Scientist: The site on the Actinomycetes mRNA interferase MazF mixes exposed hydrophobic side chains with charged groups and open backbone. How does an antibody Fv cover the greasy parts without stranding the polar ones? Here are the sequences, numbered sequentially along each chain rather than by an antibody scheme.

Target: MRGDIYELKSSPGAKGHEQRGPRFAVILQSDALLTSTVIAAPTSTSARAAGHRPEIRIGEERTRVLVEQVQAIDPEKCFGPLAGRLNRSEMEEIDDALKRVLGLSAPW

Starting Fv: VH: EVQLVESGAEVKKPGSSVKVSCKASGYTFGDYTIHWVRQAPGQGLEWMGGIITRYGKPYYAQKFQGRVTITADESTSTAYMELSSLRSEDTAVYYCARTLLQQGYHFDVWGQGTTVTVSS VL: QSALTQPASVSGSLGQSVTISCTGTSSDVGRLQGVSWYQQHPGKAPNLMIYEDTRASGVSNRFSGSKSGNTASLTISGLQAEDEADYYCSSKVSFWTFVFGGGTKLTVL

Folding the sequences together gives this model.
């Protein structure tokens, strides 16, 4: 469902400035869109703050949704357990960030 | 009225296969996933797998991997579950149930169940 | 797989209230996100009663769901004879996978 939060399965790959430890993804895809992959954006506690990276709460933790990294994700390969759902205020902030990142408020 | 209607009861021998059908009506078949849940006599519900009906993409519980095949035919609004290499412990009622694709954590419509009996 | 633990049976008298618990035993179900409750009468298919804190369409307001920590609860107030059934909780474990509790037989005295 749009606004659902899933844990991401661990990746043993390169570590540099990449996310570490448990990570999440937020479902951004319309509930009316039928696909085998799902459009989602990852979270990070270590990513630099930006206006297009709204803060959300997952349980007791605060994190940033990296809206500029929205992508198609294979849920079978990438998703672990359902971890939560955005509240109304958080979804509105993410909707605003999406419009900015995708240029949907531009007059052309 | 939204309905899922399953095929009739089956009696099978060990080592054989069974294929249960689930015909949907009263809604757009491709807007929902179809899942299969079984219940052995006196036992609880056990999720077997599901299918993204619009794309024909199945997902299986690890326990049934290699023995179950789930398919869907959008043109007839019908899903199928085939279980092979049957054993006596596969004796159960087999339900189909639907859920919304991205909202898929509750089964809001169920078939009436298909009794499959596996005996020698 | 992660298990959901339910009591095997509960009982209550007509007009009273009962609560059926559903407890997650691992991190996968300890958050109990996407919890649903199903009623099953003998010889019949399960019927959706509650998903999260929402009653399914046509379900009496005598039924309510709640969650605290790793335990979800189904509360049935004003017990009636037709409430005698098996009750199952379920939880979403991953995007495509689910787990059911073992079920609880409700007896109305």
């Amino acid at each position: 469902m749009r606004g659902d939060i899933y844990e991401l399965k661990s990746s043993p790959g390169a570590k540099g400035h990449e996310q570490r430890g448990p990570r999440f993804a937020v479902i951004l895809q319309s509930d009316a869109l039928l696909t085998s992959t799902v459009i989602a954006a990852p979270t990070s506690t270590s990513a630099r703050a930006a206006g297009h990276r709204p803060e959300i709460r997952i349980g007791e933790e605060r994190t940033r949704v990296l809206v500029e990294q929205v992508q198609a994700i294979d849920p079978e390969k990438c998703f672990g357990p359902l971890a939560g759902r955005l509240n109304r205020s958080e979804m509105e902030e993410i909707d605003d960030a999406l419009k900015r990142v995708l240029g949907l408020s531009a007059p052309w | 009225e939204v309905q899922l209607v399953e095929s009739g009861a089956e009696v099978k021998k060990p080592g054989s296969s069974v294929k249960v059908s689930c015909k949907a009506s009263g809604y757009t078949f491709g807007d929902y996933t179809i899942h299969w849940v079984r219940q052995a006599p006196g036992q609880g519900l056990e999720w077997m797998g599901g299918i993204i009906t619009r794309y024909g993409k199945p997902y299986y519980a690890q326990k049934f991997q290699g023995r179950v095949t789930i398919t869907a035919d959008e043109s007839t609004s019908t899903a199928y579950m085939e279980l092979s290499s049957l054993r006596s412990e596969d004796t159960a009622v087999y339900y189909c149930a639907r859920t919304l694709l991205q909202q898929g954590y509750h089964f809001d419509v169920w078939g009436q169940g298909t009794t499959v009996t596996v005996s020698s | 797989q992660s298990a959901l633990t339910q009591p095997a049976s509960v009982s209550g008298s007509l007009g009273q209230s009962v609560t059926i618990s559903c407890t997650g035993t691992s991190s996968d179900v300890g958050r109990l996100q996407g919890v649903s409750w199903y009623q099953q009468h003998p010889g019949k298919a399960p019927n959706l009663m509650i998903y999260e804190d929402t009653r399914a369409s046509g379900v009496s307001n005598r039924f309510s769901g709640s969650k605290s920590g790793n335990t979800a609860s189904l509360t049935i107030s004003g017990l009636q004879a037709e409430d005698e059934a098996d009750y199952y909780c379920s939880s979403k474990v991953s995007f495509w996978t689910f787990v059911f509790g073992g079920g609880t037989k409700l007896t109305v005295l």

Colleague: The structures and binding effects are all computed, and none has been tested experimentally.

Scientist: VL S94, in CDR-L3, grazes target Y6, F79, G80 and P81. How does VL S94I affect the thermodynamic favourability of binding?

Colleague: It is predicted to fall sharply. No reliable pose emerges, so I can only infer that branched isoleucine needs more room than serine leaves.

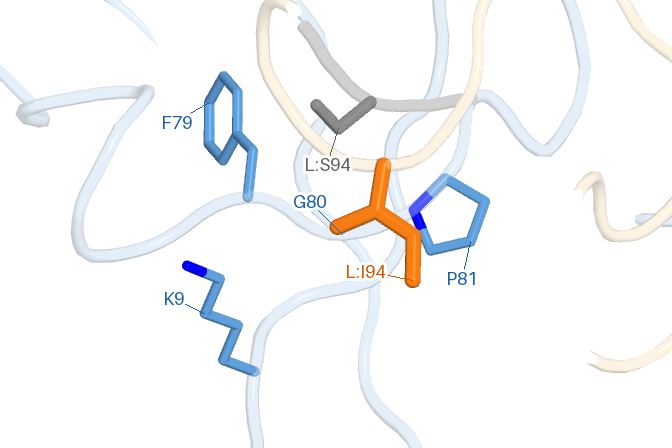
VL S94I is overlaid on the earlier pose, with the old side chain gray, the new one orange, and target K9, F79, G80 and P81 blue. Dashes in these pictures mark polar contacts in a single prediction; a bond that most other predictions lack is treated as absent in the text.

Scientist: Tell me whether VL S94L, replacing the same serine, affects binding.

Colleague: It seems to: modelled binding weakens greatly, again without a dependable pose. Moving the branch point doesn't help, which suggests that hydrophobic bulk fits poorly here.

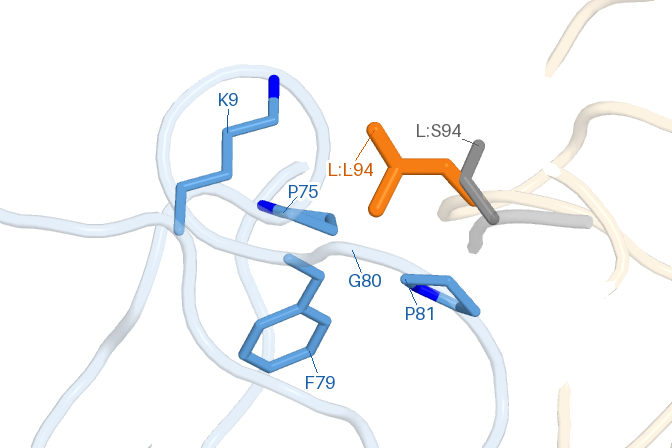
VL S94L is overlaid on the earlier pose beside target K9, P75, F79, G80 and P81.

Scientist: VH Q102, in CDR-H3, makes a backbone-to-backbone hydrogen bond with target M1 and rests against target D31. Would you expect VH Q102N to loosen the hold?

Colleague: No, the predicted hold is about the same. The shorter amide hydrogen-bonds to the backbone of target T35, perhaps offsetting the lost contacts. Glutamine stays.

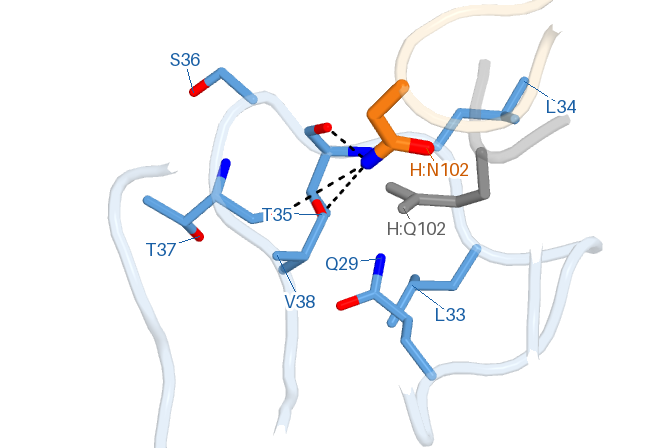
VH Q102N is shown with target Q29 and L33 through V38.

Scientist: VL Q33, in CDR-L1, lies against target L82, A83 and G84. What does VL Q33V do to the favourability of binding?

Colleague: It goes up in the prediction, making this mutant the current lead. Valine touches target L82, G84 and R85. A compact nonpolar group probably suits this stretch better than a long, flexible amide.

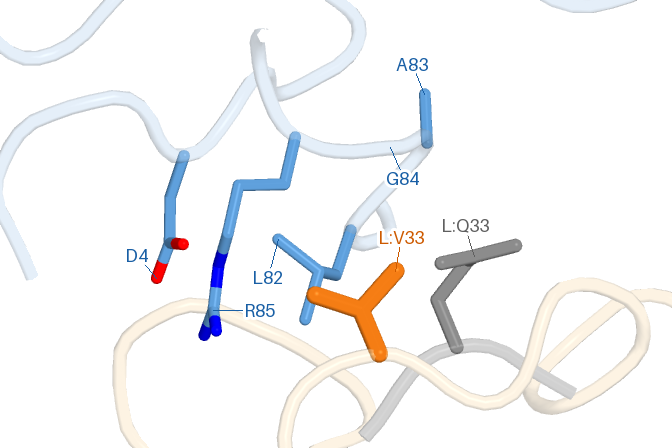
VL Q33V is shown with target D4 and L82 through R85.

Scientist: VH Y105, in CDR-H3, contacts target M1 and hydrogen-bonds to target D4 and R85. Does VH Y105F affect binding?

Colleague: Predicted binding weakens, so tyrosine stays. Phenylalanine only brushes target R85, although VH D31 gains contact with target L34. The missing hydroxyl likely matters, since both hydrogen bonds vanish with it.

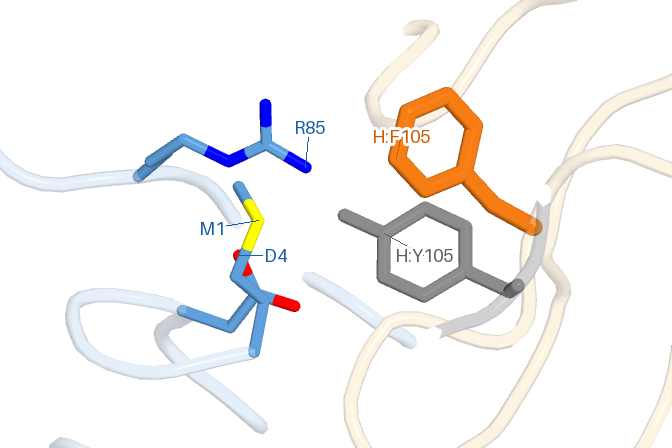
VH Y105F is shown with target M1, D4 and R85.

Scientist: In CDR-H2, VH I52 touches target L34, and VH K57 forms a salt bridge with target E76. Would VH I52H + K57W loosen the hold?

Colleague: Yes, the computed hold is far looser, with no trustworthy pose. The pair makes a hydrophobic contact more polar and removes a positive charge, but this mutant can't apportion the blame.

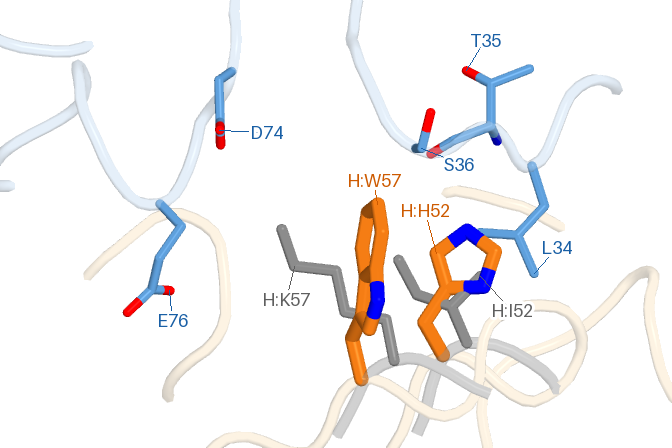
VH I52H + K57W is shown with target L34, T35, S36, D74 and E76.

Scientist: VL K92, in CDR-L3, leans on target L82. How does binding favourability respond to VL K92I?

Colleague: It is expected to drop. Isoleucine still touches target L82. VH Y55 and Q102 gain contacts, while VL V33 loses target R85. These mixed changes don't clearly explain the decline.

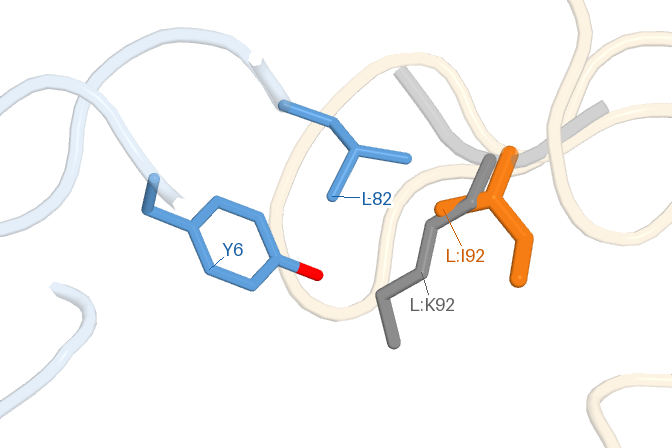
VL K92I is shown with target Y6 and L82.

Scientist: The current lead's VL V33 meets target L82, G84 and R85. Tell me whether VL V33M matters.

Colleague: It seems to: modelled binding weakens, so valine stays. Methionine touches target L82, A83 and G84, as glutamine does, and VL V93 loses its backbone hydrogen bond with target L82. That suggests compactness matters here beyond hydrophobicity alone.

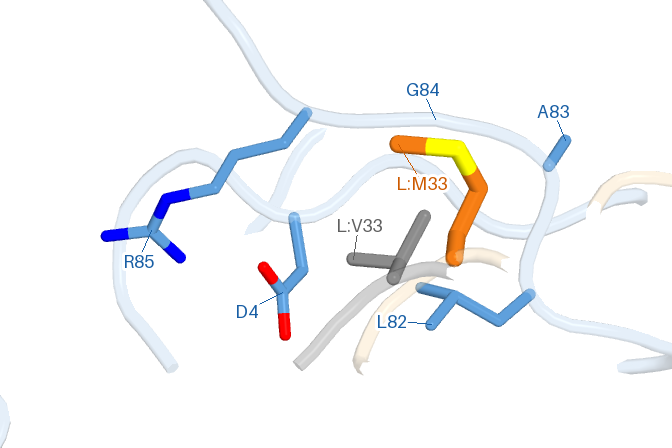
VL V33M is shown with target D4 and L82 through R85.

Scientist: Would you expect VH K57N alone, replacing the lysine paired with target E76, to loosen the hold?

Colleague: Yes, the predicted loss is large, and the pose is uncertain. Short, neutral asparagine cannot form that salt bridge. Losing the bridge could also account for the double replacement's result.

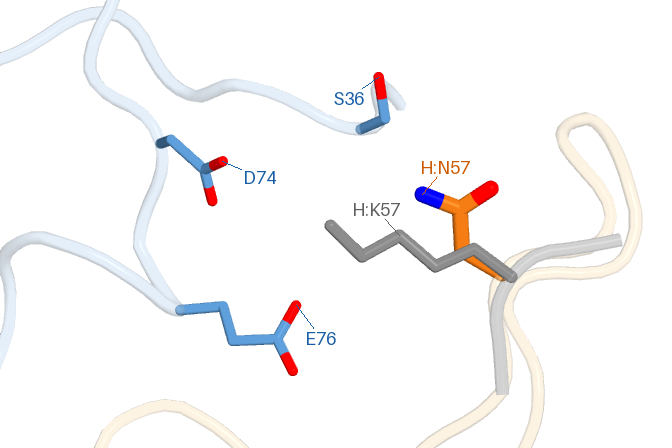
VH K57N is overlaid on the earlier pose beside target S36, D74 and E76.

Scientist: VH D31, in CDR-H1, just reaches target L34. How does VH D31W affect favourability?

Colleague: It is essentially unaffected in the prediction, so aspartate stays. Tryptophan makes fuller contact with target L34, but that leucine already has binder neighbours, so extra coverage may add little.

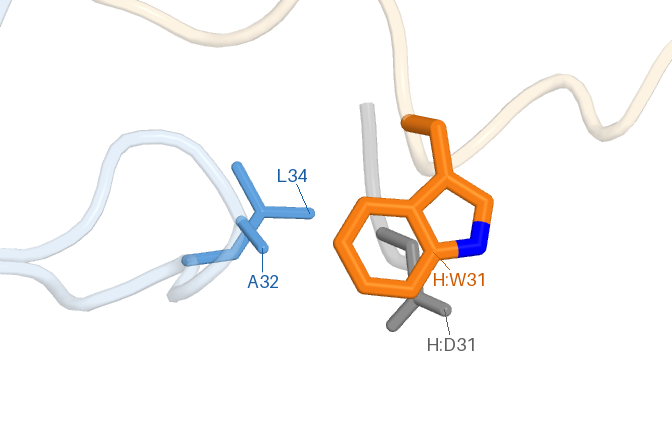
VH D31W is shown with target A32 and L34.

Scientist: In the current lead, CDR-H3's VH Q103 hydrogen-bonds to the backbone of target L33. Does VH Q103F change binding?

Colleague: It doesn't appear to in the model, and glutamine remains. Phenylalanine settles against target D31, while VH Y55 loses contact with target T35. The new packing may roughly balance the losses.

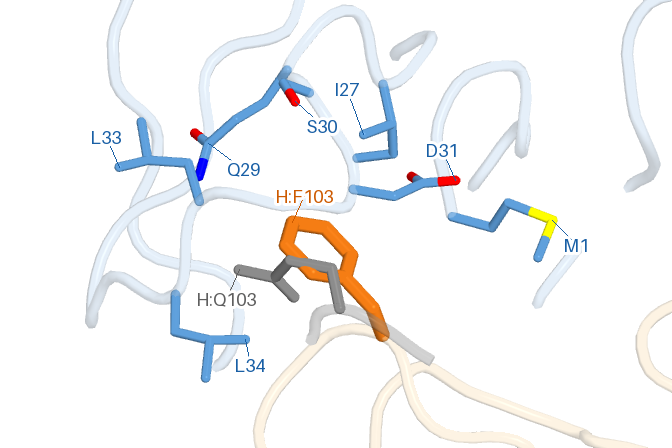
VH Q103F is shown with target M1, I27, Q29, S30, D31, L33 and L34.

Scientist: Back at VL K92, beside target L82, would VL K92W loosen the hold?

Colleague: Yes, it is predicted to loosen, and there is no reliable pose to inspect. With isoleucine also unfavourable, lysine's flexibility or charge may matter.

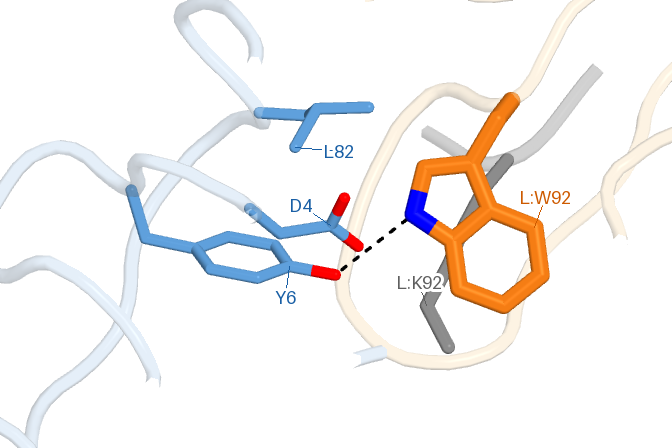
VL K92W is shown with target D4, Y6 and L82.

Scientist: VH Y55, in CDR-H2, sits against the target loop at T35 and S36. What happens to favourability with VH Y55L?

Colleague: Computed favourability rises, and this becomes the current lead. Leucine keeps only the target S36 contact, and VL V33 loses target R85. A smaller side chain may fit the loop more easily, though the contacts don't explain the gain.

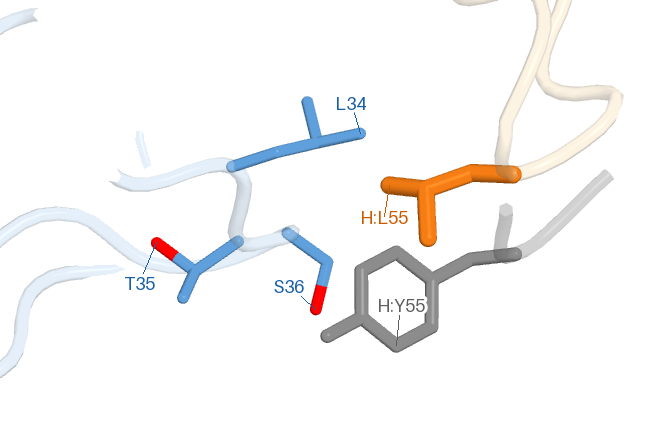
VH Y55L is shown with target L34, T35 and S36.

Scientist: VL W96, in CDR-L3, rests on P75 in a target helix. Tell me whether VL W96Y affects binding.

Colleague: It seems to: predicted binding improves, and the replacement is kept. Tyrosine touches both P75 and E76 of the target. Elsewhere, VH L101 gains target A32, VL V33 regains target R85, and VH Q103 trades contact with target D31 for a hydrogen bond to target M1's backbone. The smaller ring may let the whole Fv seat better.

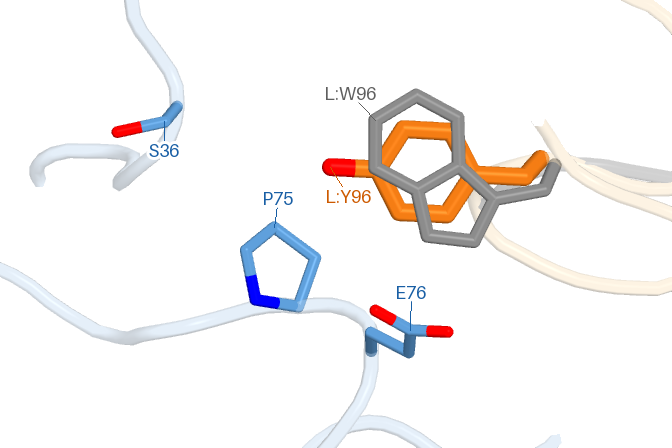
VL W96Y is shown with target S36, P75 and E76.

Scientist: In CDR-H3, VH L100 has no consistent target contact, while VH Y105 touches target M1, D4 and R85, hydrogen-bonding to the latter two. Would VH L100Y + Y105H loosen the hold?

Colleague: No, the modelled hold tightens, and both join the current lead. VH Y100 skims target D31 and A32. VH H105 keeps the target M1 contact and both hydrogen bonds, plausibly because histidine, unlike phenylalanine, can donate and accept them. Meanwhile, VH L55 loses target S36, VH Y59 loses target E76, and VL R31 loses a hydrogen bond to target A83's backbone. The source of the gain is unclear, and neither replacement can be credited alone.

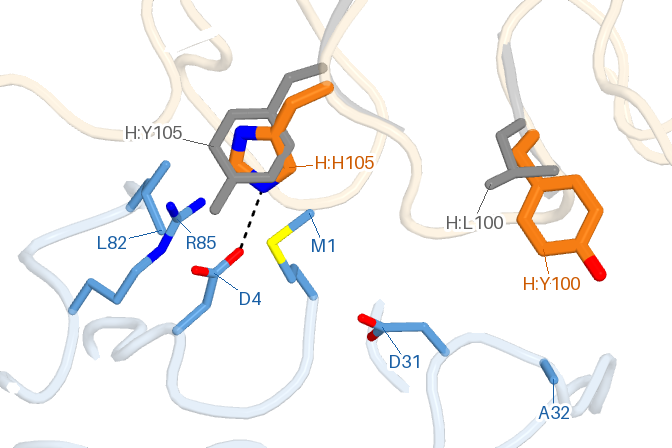
VH L100Y + Y105H is shown with target M1, D4, D31, A32, L82 and R85.

Scientist: Which design comes out best overall?

Colleague: The one carrying VH Y55L + L100Y + Y105H and VL Q33V + W96Y. It is predicted to bind far better than the start, with a confidently modelled interface.

Its sequence: VH: EVQLVESGAEVKKPGSSVKVSCKASGYTFGDYTIHWVRQAPGQGLEWMGGIITRLGKPYYAQKFQGRVTITADESTSTAYMELSSLRSEDTAVYYCARTYLQQGHHFDVWGQGTTVTVSS VL: QSALTQPASVSGSLGQSVTISCTGTSSDVGRLVGVSWYQQHPGKAPNLMIYEDTRASGVSNRFSGSKSGNTASLTISGLQAEDEADYYCSSKVSFYTFVFGGGTKLTVL

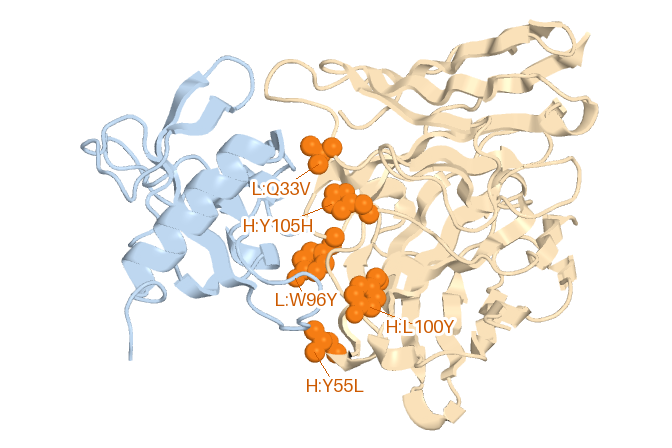
The final complex shows the target in pale blue and the binder in pale orange, with side chains that differ from the start as orange spheres.

Scientist: So what does this target want from a binder?

Colleague: The predictions favour aliphatic cover around target L34, including VH I52, L55 and L101. They favour aromatic rings in CDR-L3, with VL F95 against target Y6, V38, P75 and F79, and tyrosine over tryptophan at VL 96. Compact VL V33 suits the stretch around target L82, whose backbone pairs with VL V93.

The target's charges call for polar partners: VH K57 for E76, VL E52 for R85, and a hydrogen-bonding ring at VH 105 for D4 and R85. The predictions argue against hydrophobic bulk at VL 92 or 94, long side chains at VL 33, a nonpolar ring at VH 105, and losing the positive charge at VH 57.